# Mutating a nanobody against a Bacteroides G domain protein

The target is a G domain-containing protein from Bacteroides, and the sequence used here may be just one domain of it. The binder is a 117-residue nanobody.

Target sequence: MKQTRIICLKGRHNCGKTTTLNYLIDLLEVRINGGTMPTPHKGDRRKVFIYKGLIIGISTYGDTENILTQNCKFFEDNACDIAFSACLTRGKTCAVLDHFAANNPGSTVTSVKKIIETNANMRSQKNLNQATDLLNMI

Starting nanobody: DVQLVESGGGVVQPGGSLRLSCVASGYISSIYVYGWYRQAPGKEREKVAHIKSDGRTYYADSAKGRFTISRDESKNTVYLQMNSLRPEDTAAYYCRALSERDQEYYWGQGTLVTVSS

Modelled complex:
Amino acid sequence: MKQTRIICLKGRHNCGKTTTLNYLIDLLEVRINGGTMPTPHKGDRRKVFIYKGLIIGISTYGDTENILTQNCKFFEDNACDIAFSACLTRGKTCAVLDHFAANNPGSTVTSVKKIIETNANMRSQKNLNQATDLLNMI
Amino acid sequence: DVQLVESGGGVVQPGGSLRLSCVASGYISSIYVYGWYRQAPGKEREKVAHIKSDGRTYYADSAKGRFTISRDESKNTVYLQMNSLRPEDTAAYYCRALSERDQEYYWGQGTLVTVSS
Repeated sequence: MKQTRIICLKGRHNCGKTTTLNYLIDLLEVRINGGTMPTPHKGDRRKVFIYKGLIIGISTYGDTENILTQNCKFFEDNACDIAFSACLTRGKTCAVLDHFAANNPGSTVTSVKKIIETNANMRSQKNLNQATDLLNMI
Repeated sequence: DVQLVESGGGVVQPGGSLRLSCVASGYISSIYVYGWYRQAPGKEREKVAHIKSDGRTYYADSAKGRFTISRDESKNTVYLQMNSLRPEDTAAYYCRALSERDQEYYWGQGTLVTVSS
């Protein structure tokens, strides 16, 4: 029996991971509670939802090993079925997630590469599109 | 608007058993996870087990094979059956509930378990 399906949005510093995952949070909020998309959230946060009978955890943080350790504690404390995290393409942050999954039998890690948009006028829409793709992975 | 009251703690010898209870009241229809946590003196609070509304359970490595979490929906009560107790199980044990509606955590007051000869 799978414990936690971890989905890691993987990319370089400042490539839009936080923005994309904040859109995912906002999309879930609207799907669950109704209303309209809010103005984009500034900064990092963690949220938990119940959606489609599943416990969904989302952390927009992803830049250090210590912060990934905090993400894993957050997901475990909330008994998440699906957990979205950010991590860096290089370095040891993704390994923190792999280690967490190894210590929780039945857990998995799937990496999703952050889509990079070089045209600043299109960047927001591309981040929202990718957040929608992430939502559809639930 | 959710209250959790733990009971069943006490003093027991190594190898003994205890059954902890957590009675939930208030707006509990939105609770999707109940958990047991413990905190030994000088240590951080750690998860022991949880049970989801669909019956799925989780156990920390320190609890596997010795502890069983269960739920009686008719009594709004969550149990932790603790067998083969060891001195290192000595801690305050806390019940926690997660509410979907409120998107919040609720904690009980704790019940003390002492394992000593």

The site on the target takes in strand residues V48 to Y51, L54 and I55, with the K52–G53 turn between them. It also includes helical residues I32 and E76 to N78, and loop residues M1 to Q3, A79 to D81 and N104. Numbering runs sequentially along each chain, without an antibody scheme.

All structures and binding effects here are computed, and none is measured. Each design is compared with its parent, the leading sequence at that point. The first parent is the starting nanobody, which has no reliable modelled position on the target.

## Design 1: Y32V/T57I

Assume Y32V/T57I is introduced. Is binding predicted to drop?

Result: No, it is predicted to rise greatly, and this design becomes the parent. The nanobody now settles into a defined pose. Its V32, in CDR1, lies against target I50 and I55, while its I57, in CDR2, just grazes target K2. A compact nonpolar side chain suits two isoleucines, so valine is the likelier contributor, although the mutations are not tested apart.

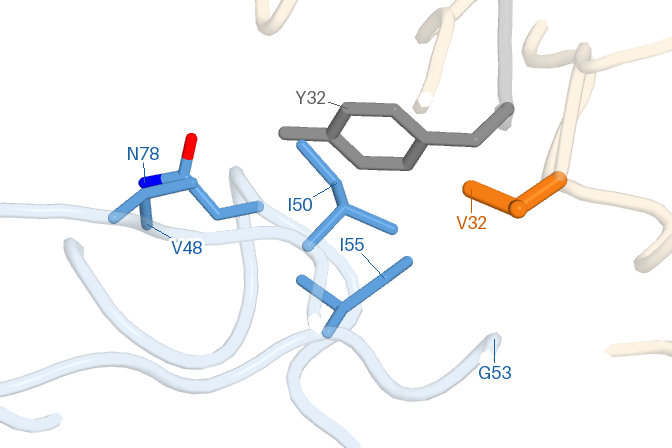
Y32V near target V48, I50, G53, I55 and N78, with the old side chain gray, the new one orange and target residues blue. Only one of the repeated predictions is pictured each time, with dashes for its possible hydrogen bonds; the discussion ignores those that don't recur across predictions.

## Design 2: V32Q/Y105F

True or false: V32Q/Y105F would boost predicted affinity.

Result: False; it falls sharply, and the parent stays. The model can no longer place the binder with certainty. Glutamine brings a polar amide where valine met target I50 and I55. In CDR3, phenylalanine lacks the hydroxyl of Y105, a residue that hydrogen-bonds to target N78. Either change could be responsible.

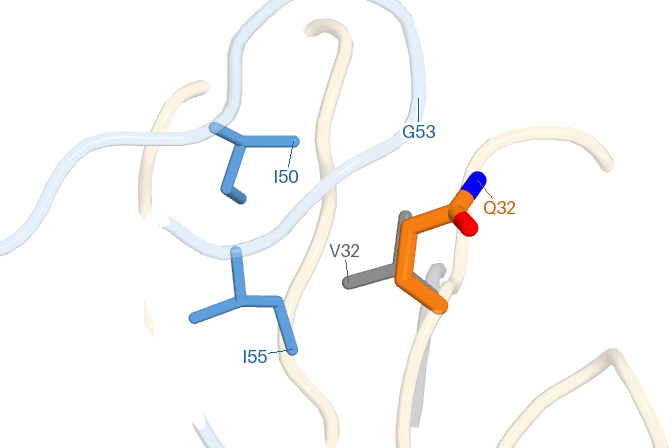
V32Q with target I50, G53 and I55.

## Design 3: Y58I/R96Q

Up, down or flat: predicted binding after Y58I/R96Q?

Result: Far down, with no dependable pose, so neither mutation is kept. In the parent, Y58 of CDR2 touches target K2 and E76 and hydrogen-bonds to the latter, which an isoleucine side chain cannot do. R96 of CDR3 hydrogen-bonds to the backbone of target D77, and glutamine is shorter and uncharged. The two effects cannot be separated here.

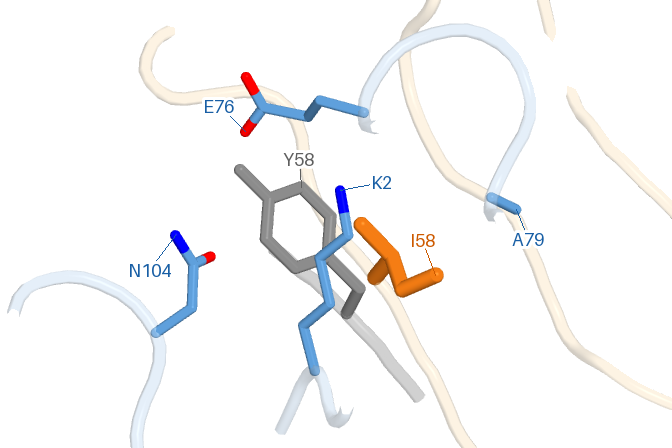
Y58I with target K2, E76, A79 and N104.

## Design 4: R96Q/E100I

Can R96Q/E100I be expected to benefit engagement of the target?

Result: No, it is predicted to be highly detrimental, and it is discarded. The pose again becomes uncertain. Besides changing the arginine that reaches target D77, this pair removes E100 of CDR3, which rests against target I50 and hydrogen-bonds to the target backbone at K52 and G53. Isoleucine offers no polar group to that turn. R96Q appears in two failed pairs, which makes it suspect without proving it harmful.

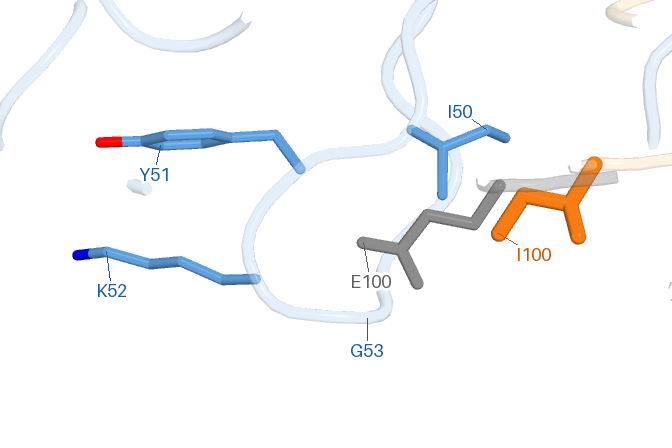
E100I with target I50, Y51, K52 and G53.

## Design 5: V32Y/L98W

Does V32Y/L98W weaken modelled binding?

Result: Yes, severely, and the parent is retained. No convincing complex emerges. The parent's V32 and its CDR3 residue L98 both lean on target I50 and I55. Two large rings probably crowd that shared surface, and one of them restores the tyrosine of the unsettled starting nanobody.

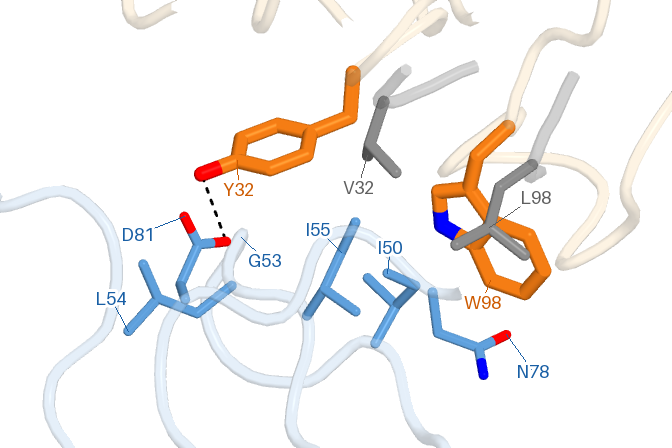
V32Y/L98W with target I50, G53, L54, I55, N78 and D81.

## Design 6: Y58G/L98K

Suppose Y58G/L98K is made. Is binding predicted to drop?

Result: No, it is predicted to stay about level, and the parent is not replaced. Binder G58 gives up tyrosine's contacts with target K2 and E76. Binder K98 still reaches target I50, perhaps through its hydrocarbon stem, but loses I55. Binder K47 and R96 also let go of target D77. The contacts do not explain why these losses cost so little, but neither Y58 nor L98 appears indispensable.

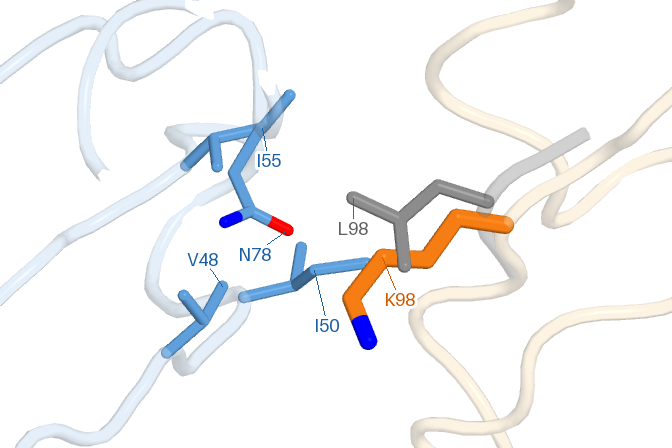
L98K with target V48, I50, I55 and N78.

## Design 7: R56M

True or false: R56M would raise the binder's computed affinity.

Result: False; it drops steeply, and arginine stays. This single CDR2 mutation is enough to unsettle the pose. Binder R56 lies against target M1 and forms a salt bridge with target D81. Methionine is long and flexible but neutral, which suggests that nonpolar contact cannot replace the charged group.

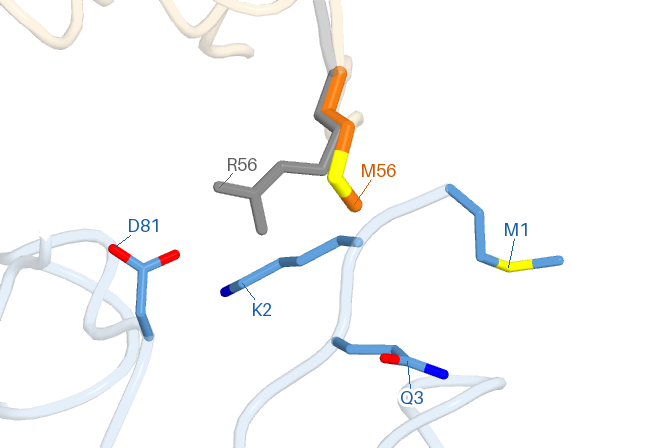
R56M, laid onto the parent's pose, with target M1, K2, Q3 and D81.

## Design 8: R56K/Y105H

Is predicted binding up, down or flat after R56K/Y105H?

Result: Down by a wide margin, and the pair is dropped. The binder's placement is unresolved. Lysine keeps the positive charge, but it is shorter than arginine and lacks the flat guanidinium group that pairs well with a carboxylate like target D81. Histidine may also fall short of target N78, which binder Y105 reaches. Neither explanation is tested alone.

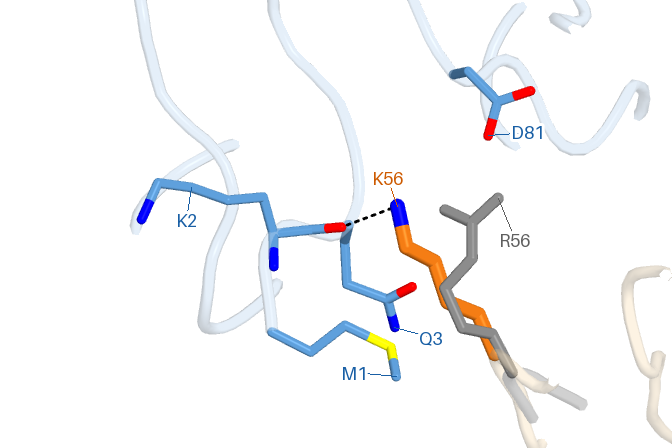
R56K with target M1, K2, Q3 and D81.

## Design 9: V33L

Can V33L be regarded as beneficial in the model?

Result: Yes, predicted binding improves, and this becomes the parent. In CDR1, valine sat against target I55, whereas leucine lightly touches both I55 and A79. Binder E100 gains contact with target Y51. Meanwhile, binder Y37 and K47 lose their contacts with target D77, and Y58 loses its hydrogen bond to target E76. The longer side chain may reseat the nanobody, but the contacts alone do not account for the gain.

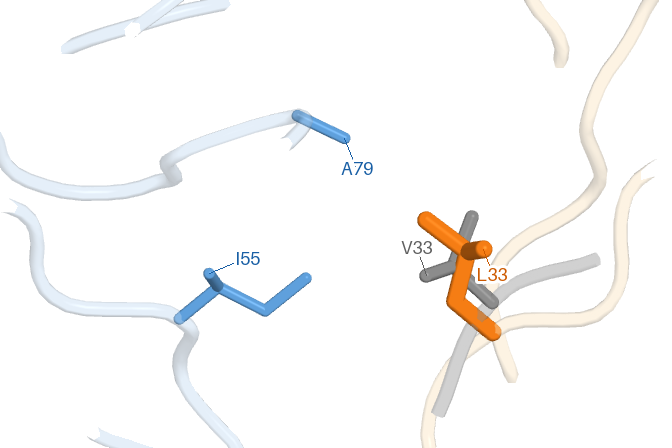
V33L with target I55 and A79.

## Design 10: R56S/Q103L

Is R56S/Q103L expected to weaken binding?

Result: Yes, greatly, so the parent stands. The model finds no trustworthy arrangement. Serine is too short and lacks the charge to copy binder R56, which in this parent touches target M1, hydrogen-bonds to the K2 backbone and pairs with D81. Q103 of CDR3 contacts target I32 and I50 and hydrogen-bonds to the I50 backbone, and leucine removes its amide. Given R56M, losing arginine might be enough by itself.

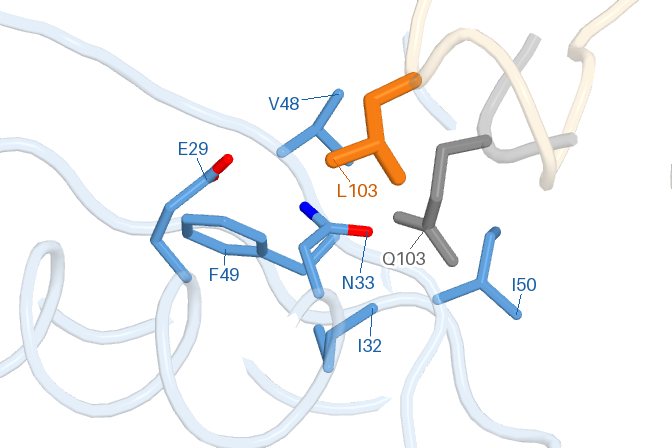
Q103L with target E29, I32, N33, V48, F49 and I50.

## Design 11: Q103R/Y105R

Assume Q103R/Y105R is introduced. Is binding predicted to fall?

Result: Yes, a long way, and neither mutation carries forward. The pose is again in doubt. Binder Y105 only brushes target N78 in this parent, while Q103 is closely engaged with target I32 and I50. A long, charged arginine may fit poorly between those isoleucines, though the change at binder position 105 could also contribute.

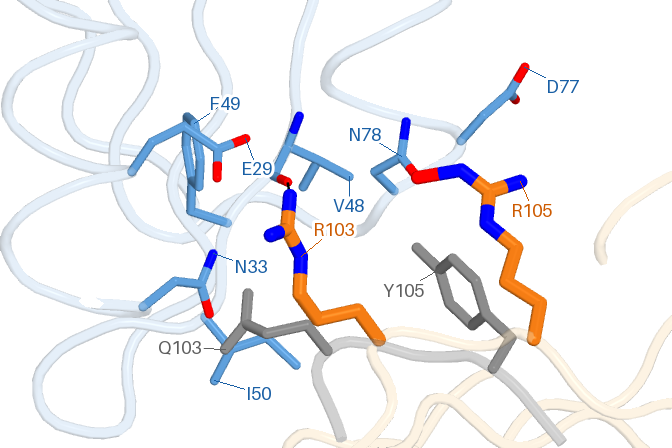
Q103R/Y105R with target E29, N33, V48, F49, I50, D77 and N78.

## Design 12: K52R/L98F

True or false: K52R/L98F would boost predicted affinity.

Result: False; it is much lower, and the parent remains. No well-defined complex forms in the model. Binder K52, in CDR2, rests against target A79, hydrogen-bonds to its backbone and forms a salt bridge with target D81. Arginine preserves the charge but may be too broad for that spot. Phenylalanine, like tryptophan earlier, may crowd target I50 and I55.

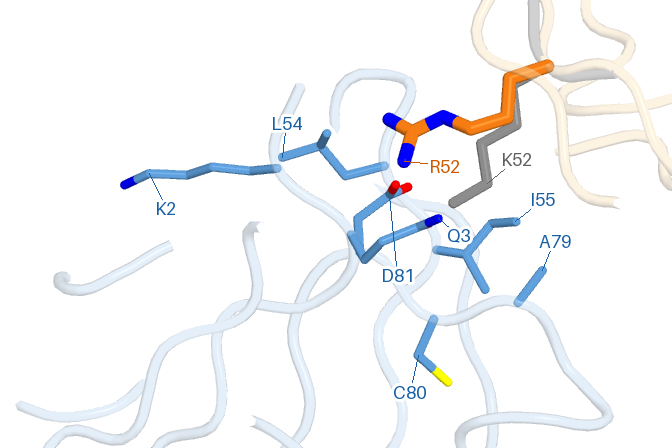
K52R, laid onto the parent's pose, with target K2, Q3, L54, I55, A79, C80 and D81.

## Design 13: E100Q

Up, down or flat: computed binding after E100Q?

Result: Down, so glutamate is kept. Binder Q100 retains contact with target I50 and the hydrogen bond to the G53 backbone, but loses Y51 and the bond to the K52 backbone. The two side chains are almost the same size. The likely difference is that a carboxylate has two oxygens to accept bonds from the turn's backbone NH groups, while an amide has one.

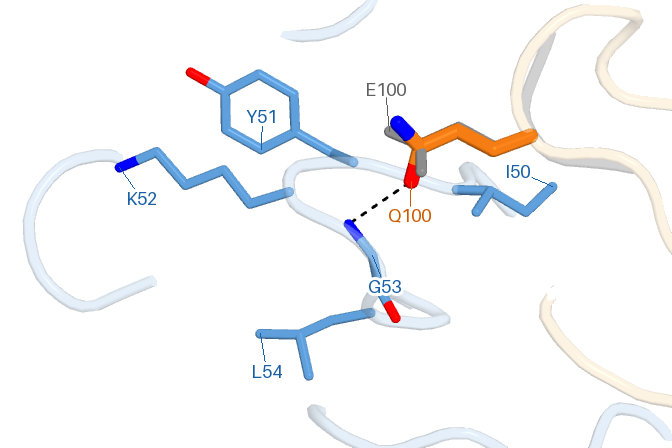
E100Q with target I50, Y51, K52, G53 and L54.

## Design 14: R56K/Y105R

Can R56K/Y105R be expected to help engagement of the target?

Result: No, it is predicted to be detrimental, and the parent is unchanged. Binder K56 lies against target Q3, without arginine's links to M1, K2 and D81. Binder R105 makes no lasting contact, where tyrosine grazed target N78. Despite its charge, lysine does not reproduce the salt bridge, which suggests that arginine's reach and shape matter.

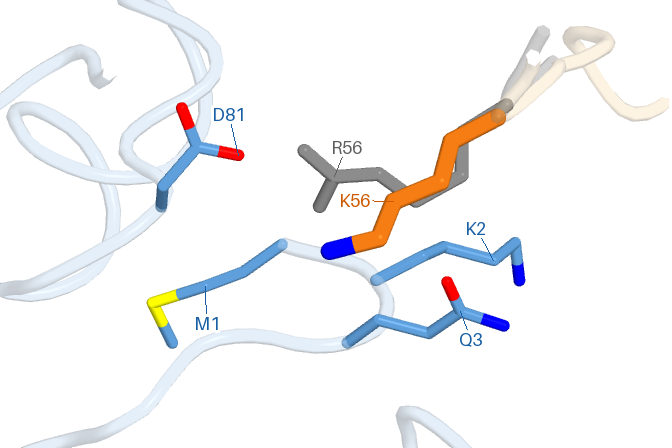
R56K with target M1, K2, Q3 and D81.

## Design 15: G55D/L98A

Does G55D/L98A weaken predicted binding?

Result: No, it strengthens it, giving a new parent. Binder position 55, in CDR2, has no persistent target contact as either residue, and A98 touches target I50 and I55 more lightly than leucine did. The gains lie elsewhere: binder L33 settles against target A79, Y37 hydrogen-bonds to the target D77 backbone, and K47 meets target E76. Alanine may let its neighbours move closer, though aspartate could also act indirectly on its loop.

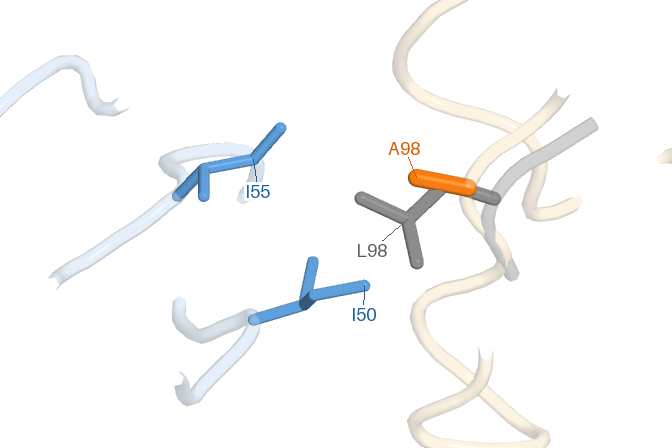
L98A with target I50 and I55.

## Design 16: Y58K/D102T

Suppose Y58K/D102T is introduced. Is binding predicted to drop?

Result: No, it is predicted to rise, and this design becomes the parent. Where tyrosine made a hydrogen bond to target E76, binder K58 makes a salt bridge and also hydrogen-bonds to target N104. Framework K47 trades its earlier E76 contacts for another salt bridge to that residue, while binder Y37 loses its bond to target D77. Position 102 in CDR3 has no sustained contact before or after. Charge pairing is a plausible reason for the gain, but removing the binder's aspartate may help too.

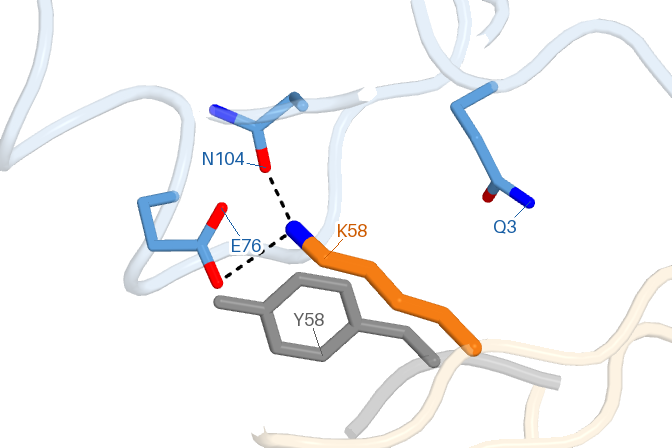
Y58K with target Q3, E76 and N104.

## Design 17: Y105L

True or false: Y105L would increase modelled affinity.

Result: False; it decreases, and tyrosine stays. In this parent, Y105 lies against target N78 and hydrogen-bonds to its backbone, whereas leucine makes only glancing contact. Binder Y37 and K47 regain bonds to the target backbone at D77 and E76, and binder E44 pairs with target K73. These additions apparently fail to make up for the lost ring and hydroxyl.

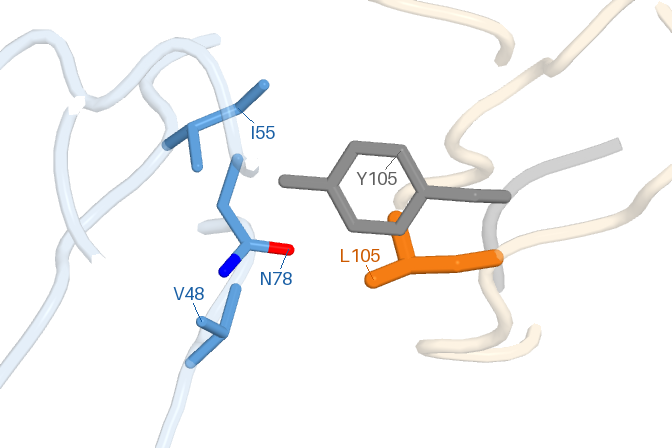
Y105L with target V48, I55 and N78.

## Design 18: I57Y/Y105F

Up, down or flat: predicted binding after I57Y/Y105F?

Result: About flat, so the parent is kept. Binder I57 only skims target M1 and Q3, while Y57 lies against M1 and makes a backbone hydrogen bond to Q3. Binder F105 leaves target N78 for V48 and I55, and binder Y37 and K47 recover contacts with target D77 and E76. Gains and losses may cancel. Phenylalanine is tolerated in this setting, which hints that V32Q was the greater problem in design 2.

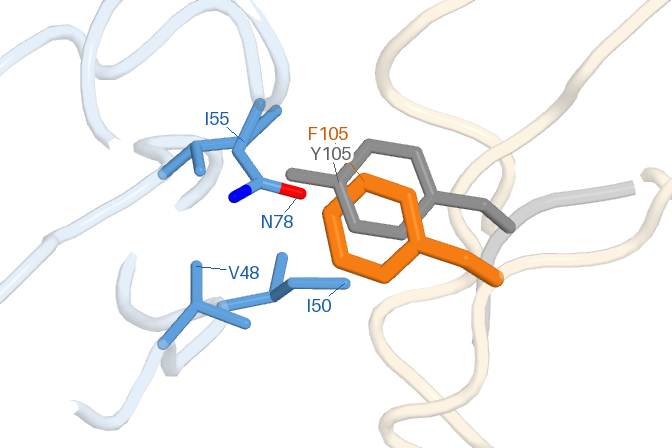
Y105F with target V48, I50, I55 and N78.

## The resulting nanobody

The best design overall is design 16, which carries Y32V/V33L/G55D/T57I/Y58K/L98A/D102T. It is predicted to bind far better than the starting nanobody, and its modelled interface is well defined.

Final sequence: DVQLVESGGGVVQPGGSLRLSCVASGYISSIVLYGWYRQAPGKEREKVAHIKSDDRIKYADSAKGRFTISRDESKNTVYLQMNSLRPEDTAAYYCRAASERTQEYYWGQGTLVTVSS

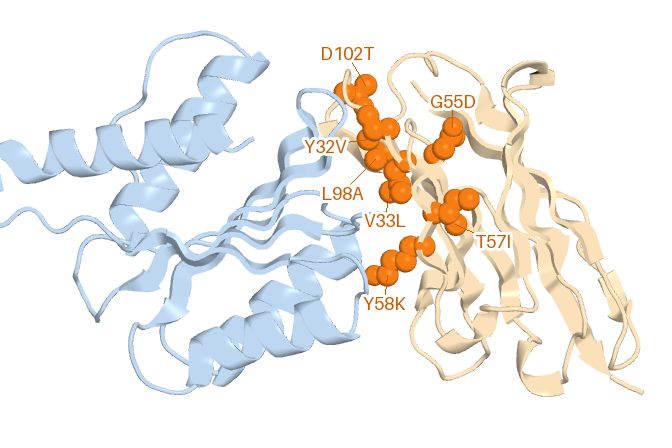
The whole final complex, with the target pale blue, the binder pale orange and the side chains that differ from the start as orange spheres.

## What this target wants from a binder

The predictions favor modest aliphatic side chains over the target's nonpolar patch. Binder V32 covers target I50, G53 and I55, and L33 covers I55 and A79. Alanine suits nearby binder position 98, although it is only tested in a pair.

They also favor positive charge facing the target's acidic residues. Binder K52 and R56 pair with target D81, and K47 and K58 pair with target E76. Arginine is preferred at position 56, where every design with a replacement fares worse, lysine included.

In CDR3, the predictions favor polar groups that reach the target's backbone: R96 to D77, E100 to the K52–G53 turn, Q103 to I50 and Y105 to N78. Single mutations support glutamate over glutamine at binder position 100 and tyrosine over leucine at 105, where phenylalanine is tolerated alongside I57Y.

The clearest things to avoid in the binder are replacing R56 and neutralizing E100. Paired mutations also caution against aromatic bulk at positions 32 and 98, glutamine at 32, and changes to K52, R96 or Q103.